Q: What is the target, and where does the binder sit?

A: It is an exonuclease from Pseudomonadota, possibly a single domain of it. The site spans helices, loops and strands, mixing hydrophobic side chains with several basic ones.

Q: The target sequence is: MTRILALDFETASHARDSACALGLALIEDGRIVAEDAFLIRPPEPEFVFTHIHGLCWNDVAGSPLFDQAWPRLEPWLHEVDWLAAHNAPFDRGVLDACCRTYRLASVDTPFLCTVQVARQVWGIYPTKLPLVCRALDIPLRHHDAASDASACARILVRALESGWCPPTR

The starting design, a 69-residue minibinder, is: QRSYEDRLKDIMDRIDYIQDDIWYAIRESGGDEEELLAKLRSYDGEGVAGNIYYAREDLSELLDDIKQQ

In silico complex, binder last:
């Protein structure tokens, strides 16, 4: 029984621990079974990407810090075989930096990268999330953490339906 | 702890994604130079500038860790 957790971080700044939103979508046995999204207060008030995702300090100043949000996130990681993200090195970097900053246990679960999956299964190039979603007729509100995480999960569901399998470890 | 090989693979993936980011920016700009420059400078970890920044940072961290062995 394969469990894959798709996630998408929005960040306030170049700092890897500047997560300000997180979207989640859980795949169990080839179906999306749960979704969540929430705001996170980054450790510093600097915002340089509001023009991208629409979030500013005032939107998140009352939100939990990453360690305060951890009890909401950590149960999702239970018995998950794979994490997943579009451009997985980015979200791995954010997750690792947030865990390090707040002295939480590192998350060693491997990532699937939906860029690589989309290339392997459908040969889509360039492999930007809007282009993949357009090709697969998946709805997308790009740079919204919930929508981006859900889209990432839908890409994987479509890949599983086509006969693609996650790598064996 | 992630192996040096796995970390290097992530860095190489980021570099590969930079090529996609450039092609996407060219396609979406429609020949408008100002729009192309804006897209190339766009950053949230999914654009050209973001992937370059983090590839350099990840490589620097990997090299530092190798030196400390």
């Amino acid at each position: 029984m394969t469990r894959i957790l798709a996630l998408d971080f929005e960040t306030a700044s170049h700092a890897r621990d500047s997560a300000c939103a997180l979207g989640l979508a859980l795949i169990e046995d080839g179906r999306i079974v749960a979704e969540d999204a929430f705001l996170i207060r980054p450790p510093e008030p600097e915002f340089v990407f509001t023009h991208i995702h629409g979030l500013c300090w005032n939107d998140v100043a009352g939100s939990p810090l990453f360690d305060q949000a951890w009890p909401r996130l950590e149960p999702w990681l239970h018995e998950v075989d794979w994490l997943a993200a579009h451009n997985a090195p980015f979200d791995r970097g954010v997750l690792d930096a947030c865990c390090r900053t707040y002295r939480l246990a590192s998350v060693d679960t491997p990532f699937l990268c939906t860029v690589q999956v989309a290339r392997q299964v459908w040969g889509i190039y360039p492999t930007k999330l809007p282009l993949v979603c357009r090709a697969l007729d998946i709805p997308l509100r790009h740079h919204d953490a919930a929508s981006d995480a859900s889209a990432c999960a839908r890409i994987l569901v479509r890949a599983l339906e086509s006969g693609w399998c996650p790598p064996t470890r | 702890q992630r192996s040096y090989e796995d970390r290097l693979k992530d860095i190489m993936d980021r570099i590969d994604y930079i090529q996609d980011d450039i092609w996407y920016a060219i396609r979406e700009s429609g020949g408008d130079e100002e729009e192309l420059l804006a897209k190339l400078r766009s950053y949230d970890g999914e654009g050209v500038a973001g992937n370059i920044y983090y590839a350099r940072e990840d490589l620097s961290e990997l090299l530092d860790d190798i030196k400390q062995q």

Where do the results come from?

A: All structures and binding outcomes here are computed predictions, not measurements. Each step mutates the binder and is compared with the parent sequence, the best design so far.

Q: What happens with Arg14 to Ser in the first helix, plus Ser42 to Pro and Tyr43 to Asp in the loop?

A: The variant is expected to be a much weaker binder. Arg14 originally touches the target's Pro89, and Tyr43 its His14 and Phe49. Now no reliable binding arrangement emerges, so no single mutation can be blamed.

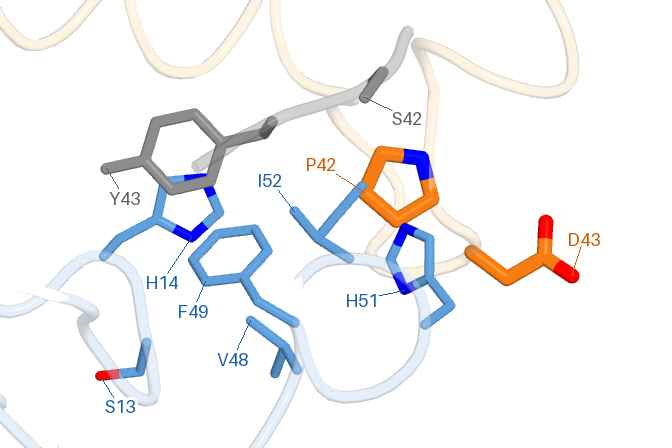
Tyr43 to Asp and Ser42 to Pro, overlaid on the parent's pose near target His14 and Phe49, with old side chains gray, new ones orange and target residues blue. Here and below, any dashes link polar atoms that lie close in one sampled model; the description keeps to bonds found in a majority of the models.

Q: And Gly45 to Pro, in that loop?

A: It comes out far ahead in the prediction and joins the parent sequence. Glycine only grazes the target's Phe90, whereas proline rests against both Phe49 and Phe90. Its ring probably supplies hydrophobic surface while stiffening the loop.

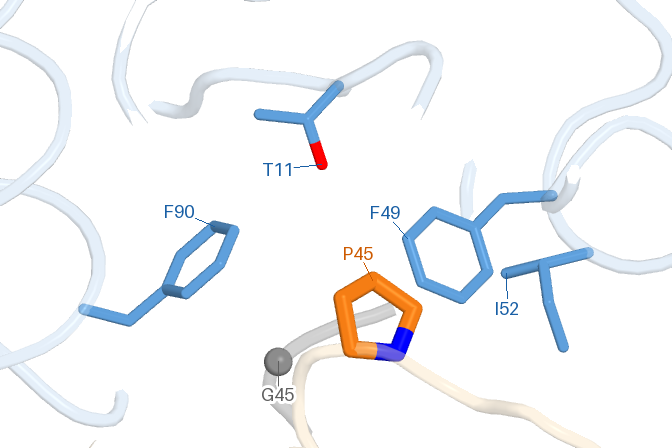
Gly45 to Pro beside target Phe49 and Phe90.

Q: What about Asp16 to Glu and Glu28 to Arg in the first helix, with Tyr43 to Leu?

A: This underperforms badly in silico. Glu16 keeps the salt bridge to the target's Arg119, but Leu43 loosens contact with Phe49. Arg28 loses the bridge to the target's Arg134 and places a positive charge near it, a plausible contributor.

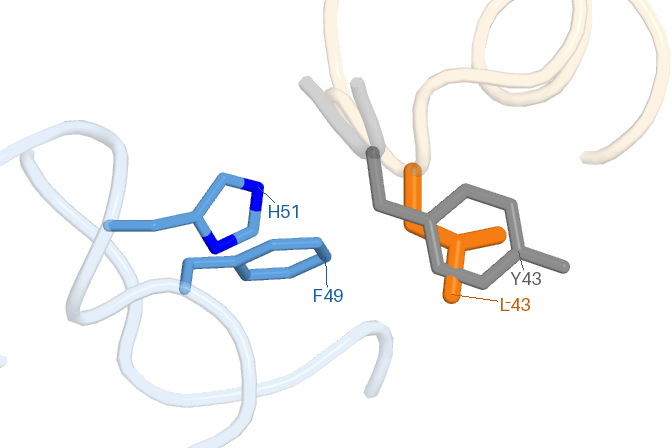
Tyr43 to Leu near target Phe49 and His51.

Q: Suppose Tyr43 to Leu comes with Asp58 to Ala, in the third helix?

A: The prediction is level, so the parent sequence stays. Leu43 keeps a backbone hydrogen bond to the target's His51, while Ala58 gives up a salt bridge to Arg16. That bridge seems dispensable, and leucine alone probably does not explain the previous drop.

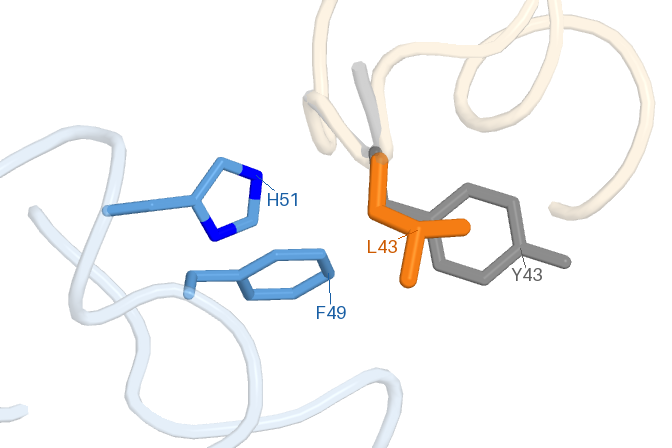
Tyr43 to Leu with target Phe49 and His51.

Q: How does Arg27 to Met, in the first helix, fare?

A: It ties in silico and is not kept. Methionine preserves arginine's contact with the target's Leu131 and adds Pro126, suggesting that a long greasy chain serves as well without the charge.

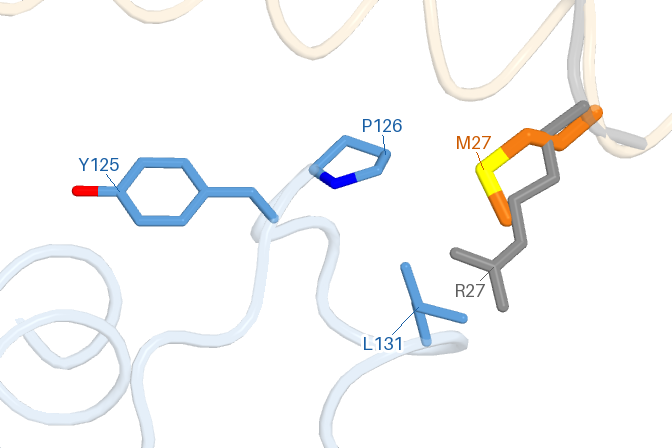
Arg27 to Met near target Pro126 and Leu131.

Q: And Asp10 to Ser in the first helix, with Tyr43 to His?

A: The pair comes out behind in the prediction. His43 retains tyrosine's contacts, but Ser10 loses a salt bridge to the target's Arg92 and hardly reaches Pro89. The binder's Tyr17 also slips away from the target's Cys113 and Gln116, so the cost may be spread out.

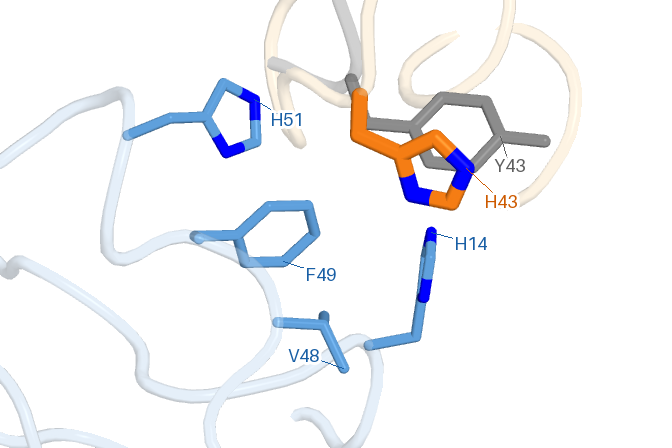
Tyr43 to His near target Phe49 and His51.

Q: What does Tyr24 to Asp do in the first helix?

A: The design is expected to be a weaker binder. Tyrosine lies across the target's Pro126, Lys128 and Leu131, while aspartate reaches only Pro126. A short, charged side chain apparently cannot cover this largely nonpolar patch.

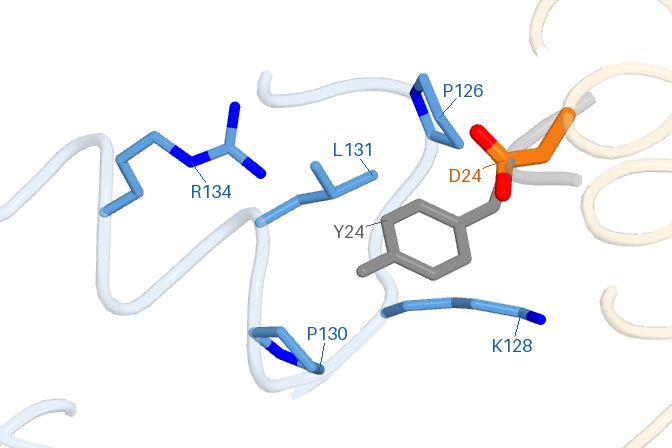
Tyr24 to Asp near target Pro126, Lys128 and Leu131.

Q: And Asn51 to Gln, in the third helix?

A: It underperforms in silico. Asparagine hydrogen bonds to the target's Asn87, and glutamine does not. The amide is the same, so the extra carbon probably misplaces it.

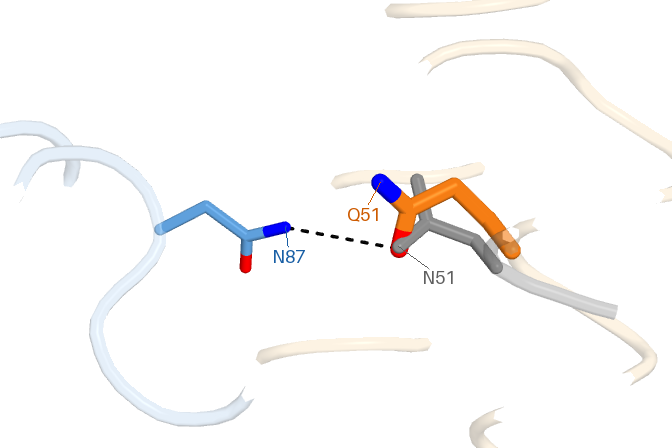
Asn51 to Gln beside target Asn87.

Q: What about Tyr54 to Arg and Asp58 to Pro, in the same helix?

A: They fall far behind in the prediction, with no dependable placement on the target. Tyr54 normally nestles against the target's His14, Arg16 and Phe90. Arginine there could repel Arg16, and proline could disrupt the helix, since simply removing Asp58's bridge was tolerated.

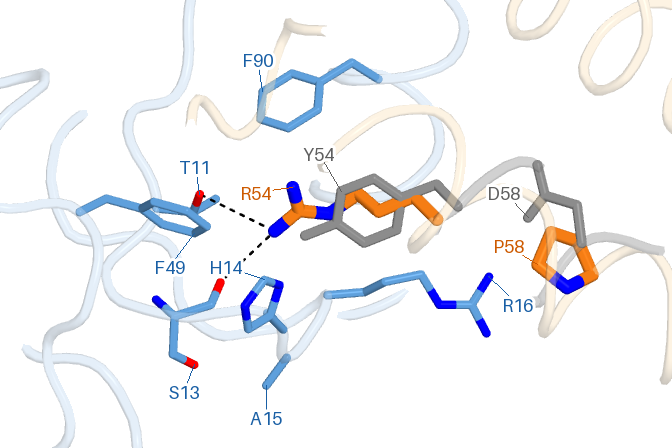
Tyr54 to Arg and Asp58 to Pro near target His14, Arg16 and Phe90.

Q: How about three loop mutations, Tyr43 to Gln, Pro45 to Gly and Glu46 to Asn?

A: A weaker binder is expected. Asn46 gains a hydrogen bond to the target's Asn87, but Gln43 and Gly45 only brush Phe49. Undoing the proline, which helped on its own, is the likeliest cause.

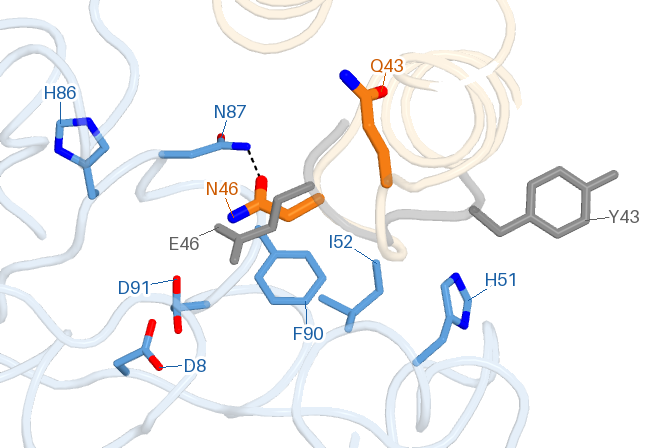
Glu46 to Asn and Tyr43 to Gln near target Ile52, Asn87 and Phe90.

Q: And Arg2 to Phe, near the N-terminus, with Tyr17 to Met in the first helix?

A: These underperform heavily in silico, even though Phe2 removes a like-charge pairing with the target's Arg92. Tyr17 touches the target's Asn87, Cys113, Val115 and Gln116, and methionine keeps only Val115. Losing the broad ring may be the main cost.

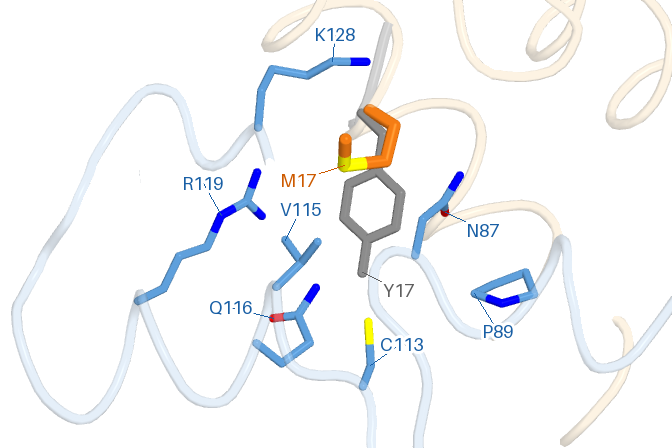
Tyr17 to Met near target Asn87, Cys113, Val115 and Gln116.

Q: What comes of Arg14 to Thr, Tyr43 to Asn and Glu46 to Gln?

A: The variant is expected to be a stronger binder, and all three enter the parent sequence. Thr14 largely releases the target's Pro89 but removes a positive charge near its Arg16. Asn43 adds a hydrogen bond to the target's Val48 backbone. Gln46 bonds to the target's Asn87 and no longer sets a negative charge near Asp8 and Asp91. Less repulsion may help, but the credit cannot be divided.

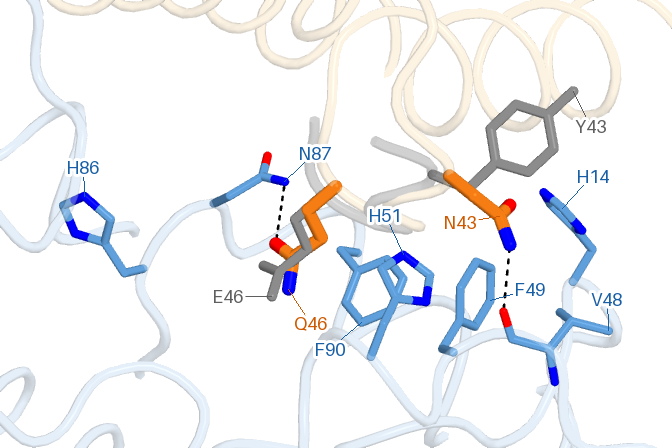
Tyr43 to Asn and Glu46 to Gln near target Val48, Phe49 and Asn87.

Q: And Arg27 to Lys, Asn43 to Gln and Asp44 to Leu?

A: That set comes out behind in the prediction. Lys27 loses the target's Leu131, and Gln43 trades Val48 and Phe49 for a hydrogen bond to His14. Leu44, in the loop, touches the target's Ile52 just as aspartate does, so it offers no evident compensation.

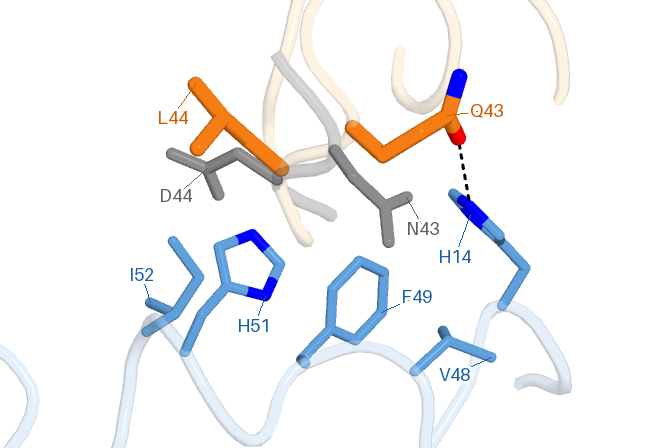
Asn43 to Gln and Asp44 to Leu near target His14, Val48 and Ile52.

Q: What about Tyr17 to Phe and Trp23 to Ala, both in the first helix?

A: The pair outperforms in silico and is carried forward. Phe17 keeps the target's Asn87 and Val115, and exchanges Lys128 for Cys113 and Gln116. Ala23 still touches the target's Tyr125 and Pro126, so tryptophan's bulk seems unnecessary. Either mutation could account for the gain.

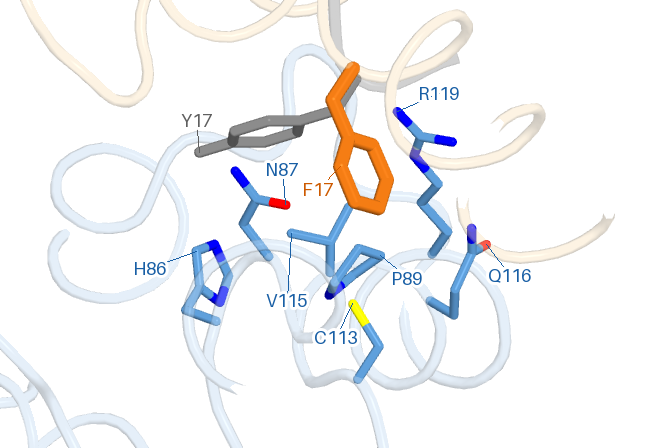
Tyr17 to Phe near target Asn87, Cys113, Val115 and Gln116.

Q: And Asp10 to Glu and Asp20 to Tyr in the first helix, with Asp44 to Leu?

A: A far weaker binder is predicted. Glu10 gains a salt bridge to the target's Arg92, and Leu44 stays on Ile52. Tyr20, however, loses aspartate's bridge to the target's Arg119 and its hydrogen bonds to Thr127. A bulky neutral ring probably cannot replace that polar network.

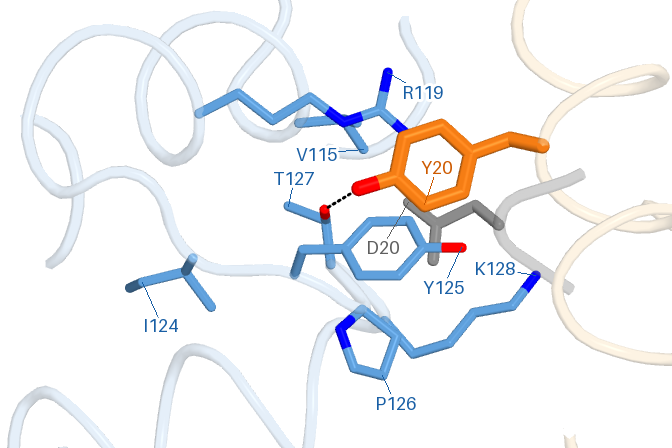
Asp20 to Tyr near target Arg119, Tyr125 and Thr127.

Q: How do Phe17 to Tyr, Tyr24 to His and, in the third helix, Glu57 to Ala compare?

A: They draw even in the prediction and are not adopted. Tyr17 drops the target's Cys113 and Gln116, His24 keeps Pro126 and Leu131 but not Lys128, and Ala57 gives up only a glancing contact with Arg16. The contacts do not explain the tie, though rings remain at both 17 and 24.

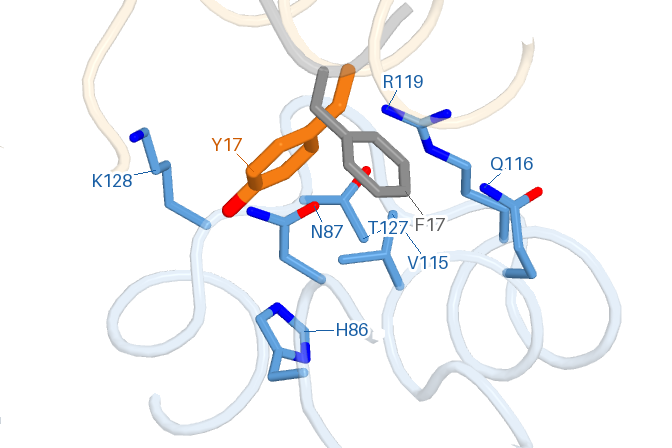
Phe17 to Tyr near target Asn87, Val115 and Gln116.

Q: And Tyr54 to Leu?

A: It underperforms in silico. Leucine still meets the target's Arg16 and Phe90 but loses His14, including the hydrogen bond to its backbone. Tyrosine's reach and hydroxyl probably both matter.

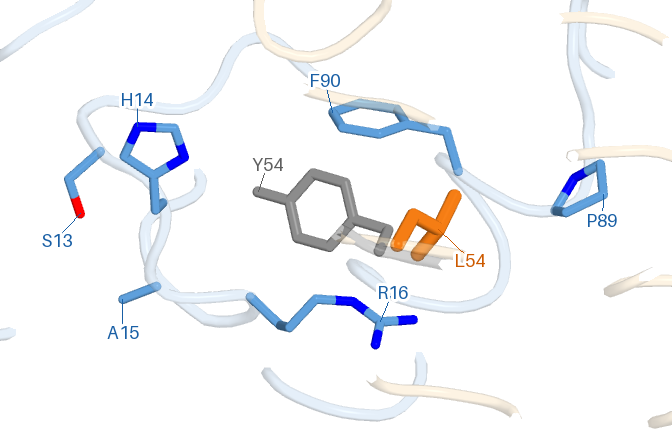
Tyr54 to Leu near target His14, Arg16 and Phe90.

Q: Which design is best overall?

A: The one carrying Thr14, Phe17, Ala23, Asn43, Pro45 and Gln46. It is expected to be a much stronger binder than the start, with a confidently predicted interface.

Its sequence is: QRSYEDRLKDIMDTIDFIQDDIAYAIRESGGDEEELLAKLRSNDPQGVAGNIYYAREDLSELLDDIKQQ

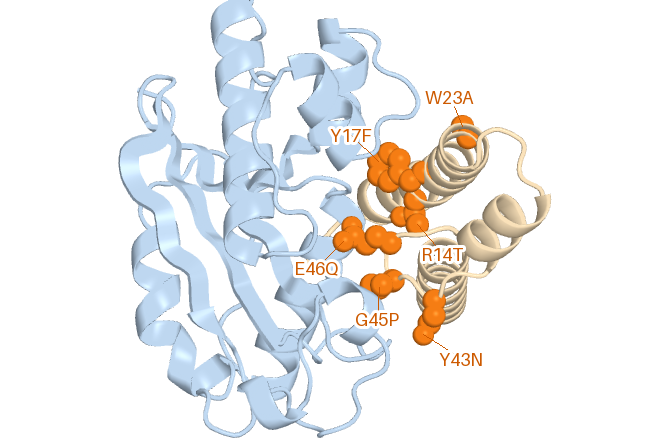
The final complex, with the target pale blue, the binder pale orange and side chains that differ from the start as orange spheres.

Q: What does this target want from a binder?

A: In the binder's first helix, the predictions favor an aromatic ring at 17 against the target's Val115, aspartate at 20 for Arg119 and Thr127, and a ring at 24 over Pro126 and Leu131. In the loop they favor proline at 45 against the target's Phe49 and Phe90, with Asn43 and Gln46 helping as part of a group. In the third helix they favor Asn51 for the target's Asn87 and Tyr54 for its His14, Arg16 and Phe90.

They disfavor glycine at 45, aspartate at 24, glutamine at 51 and leucine at 54. Less certainly, because these came with other mutations, they argue against methionine at 17, bulk at 20, proline in the third helix, and positive charges facing the target's arginines.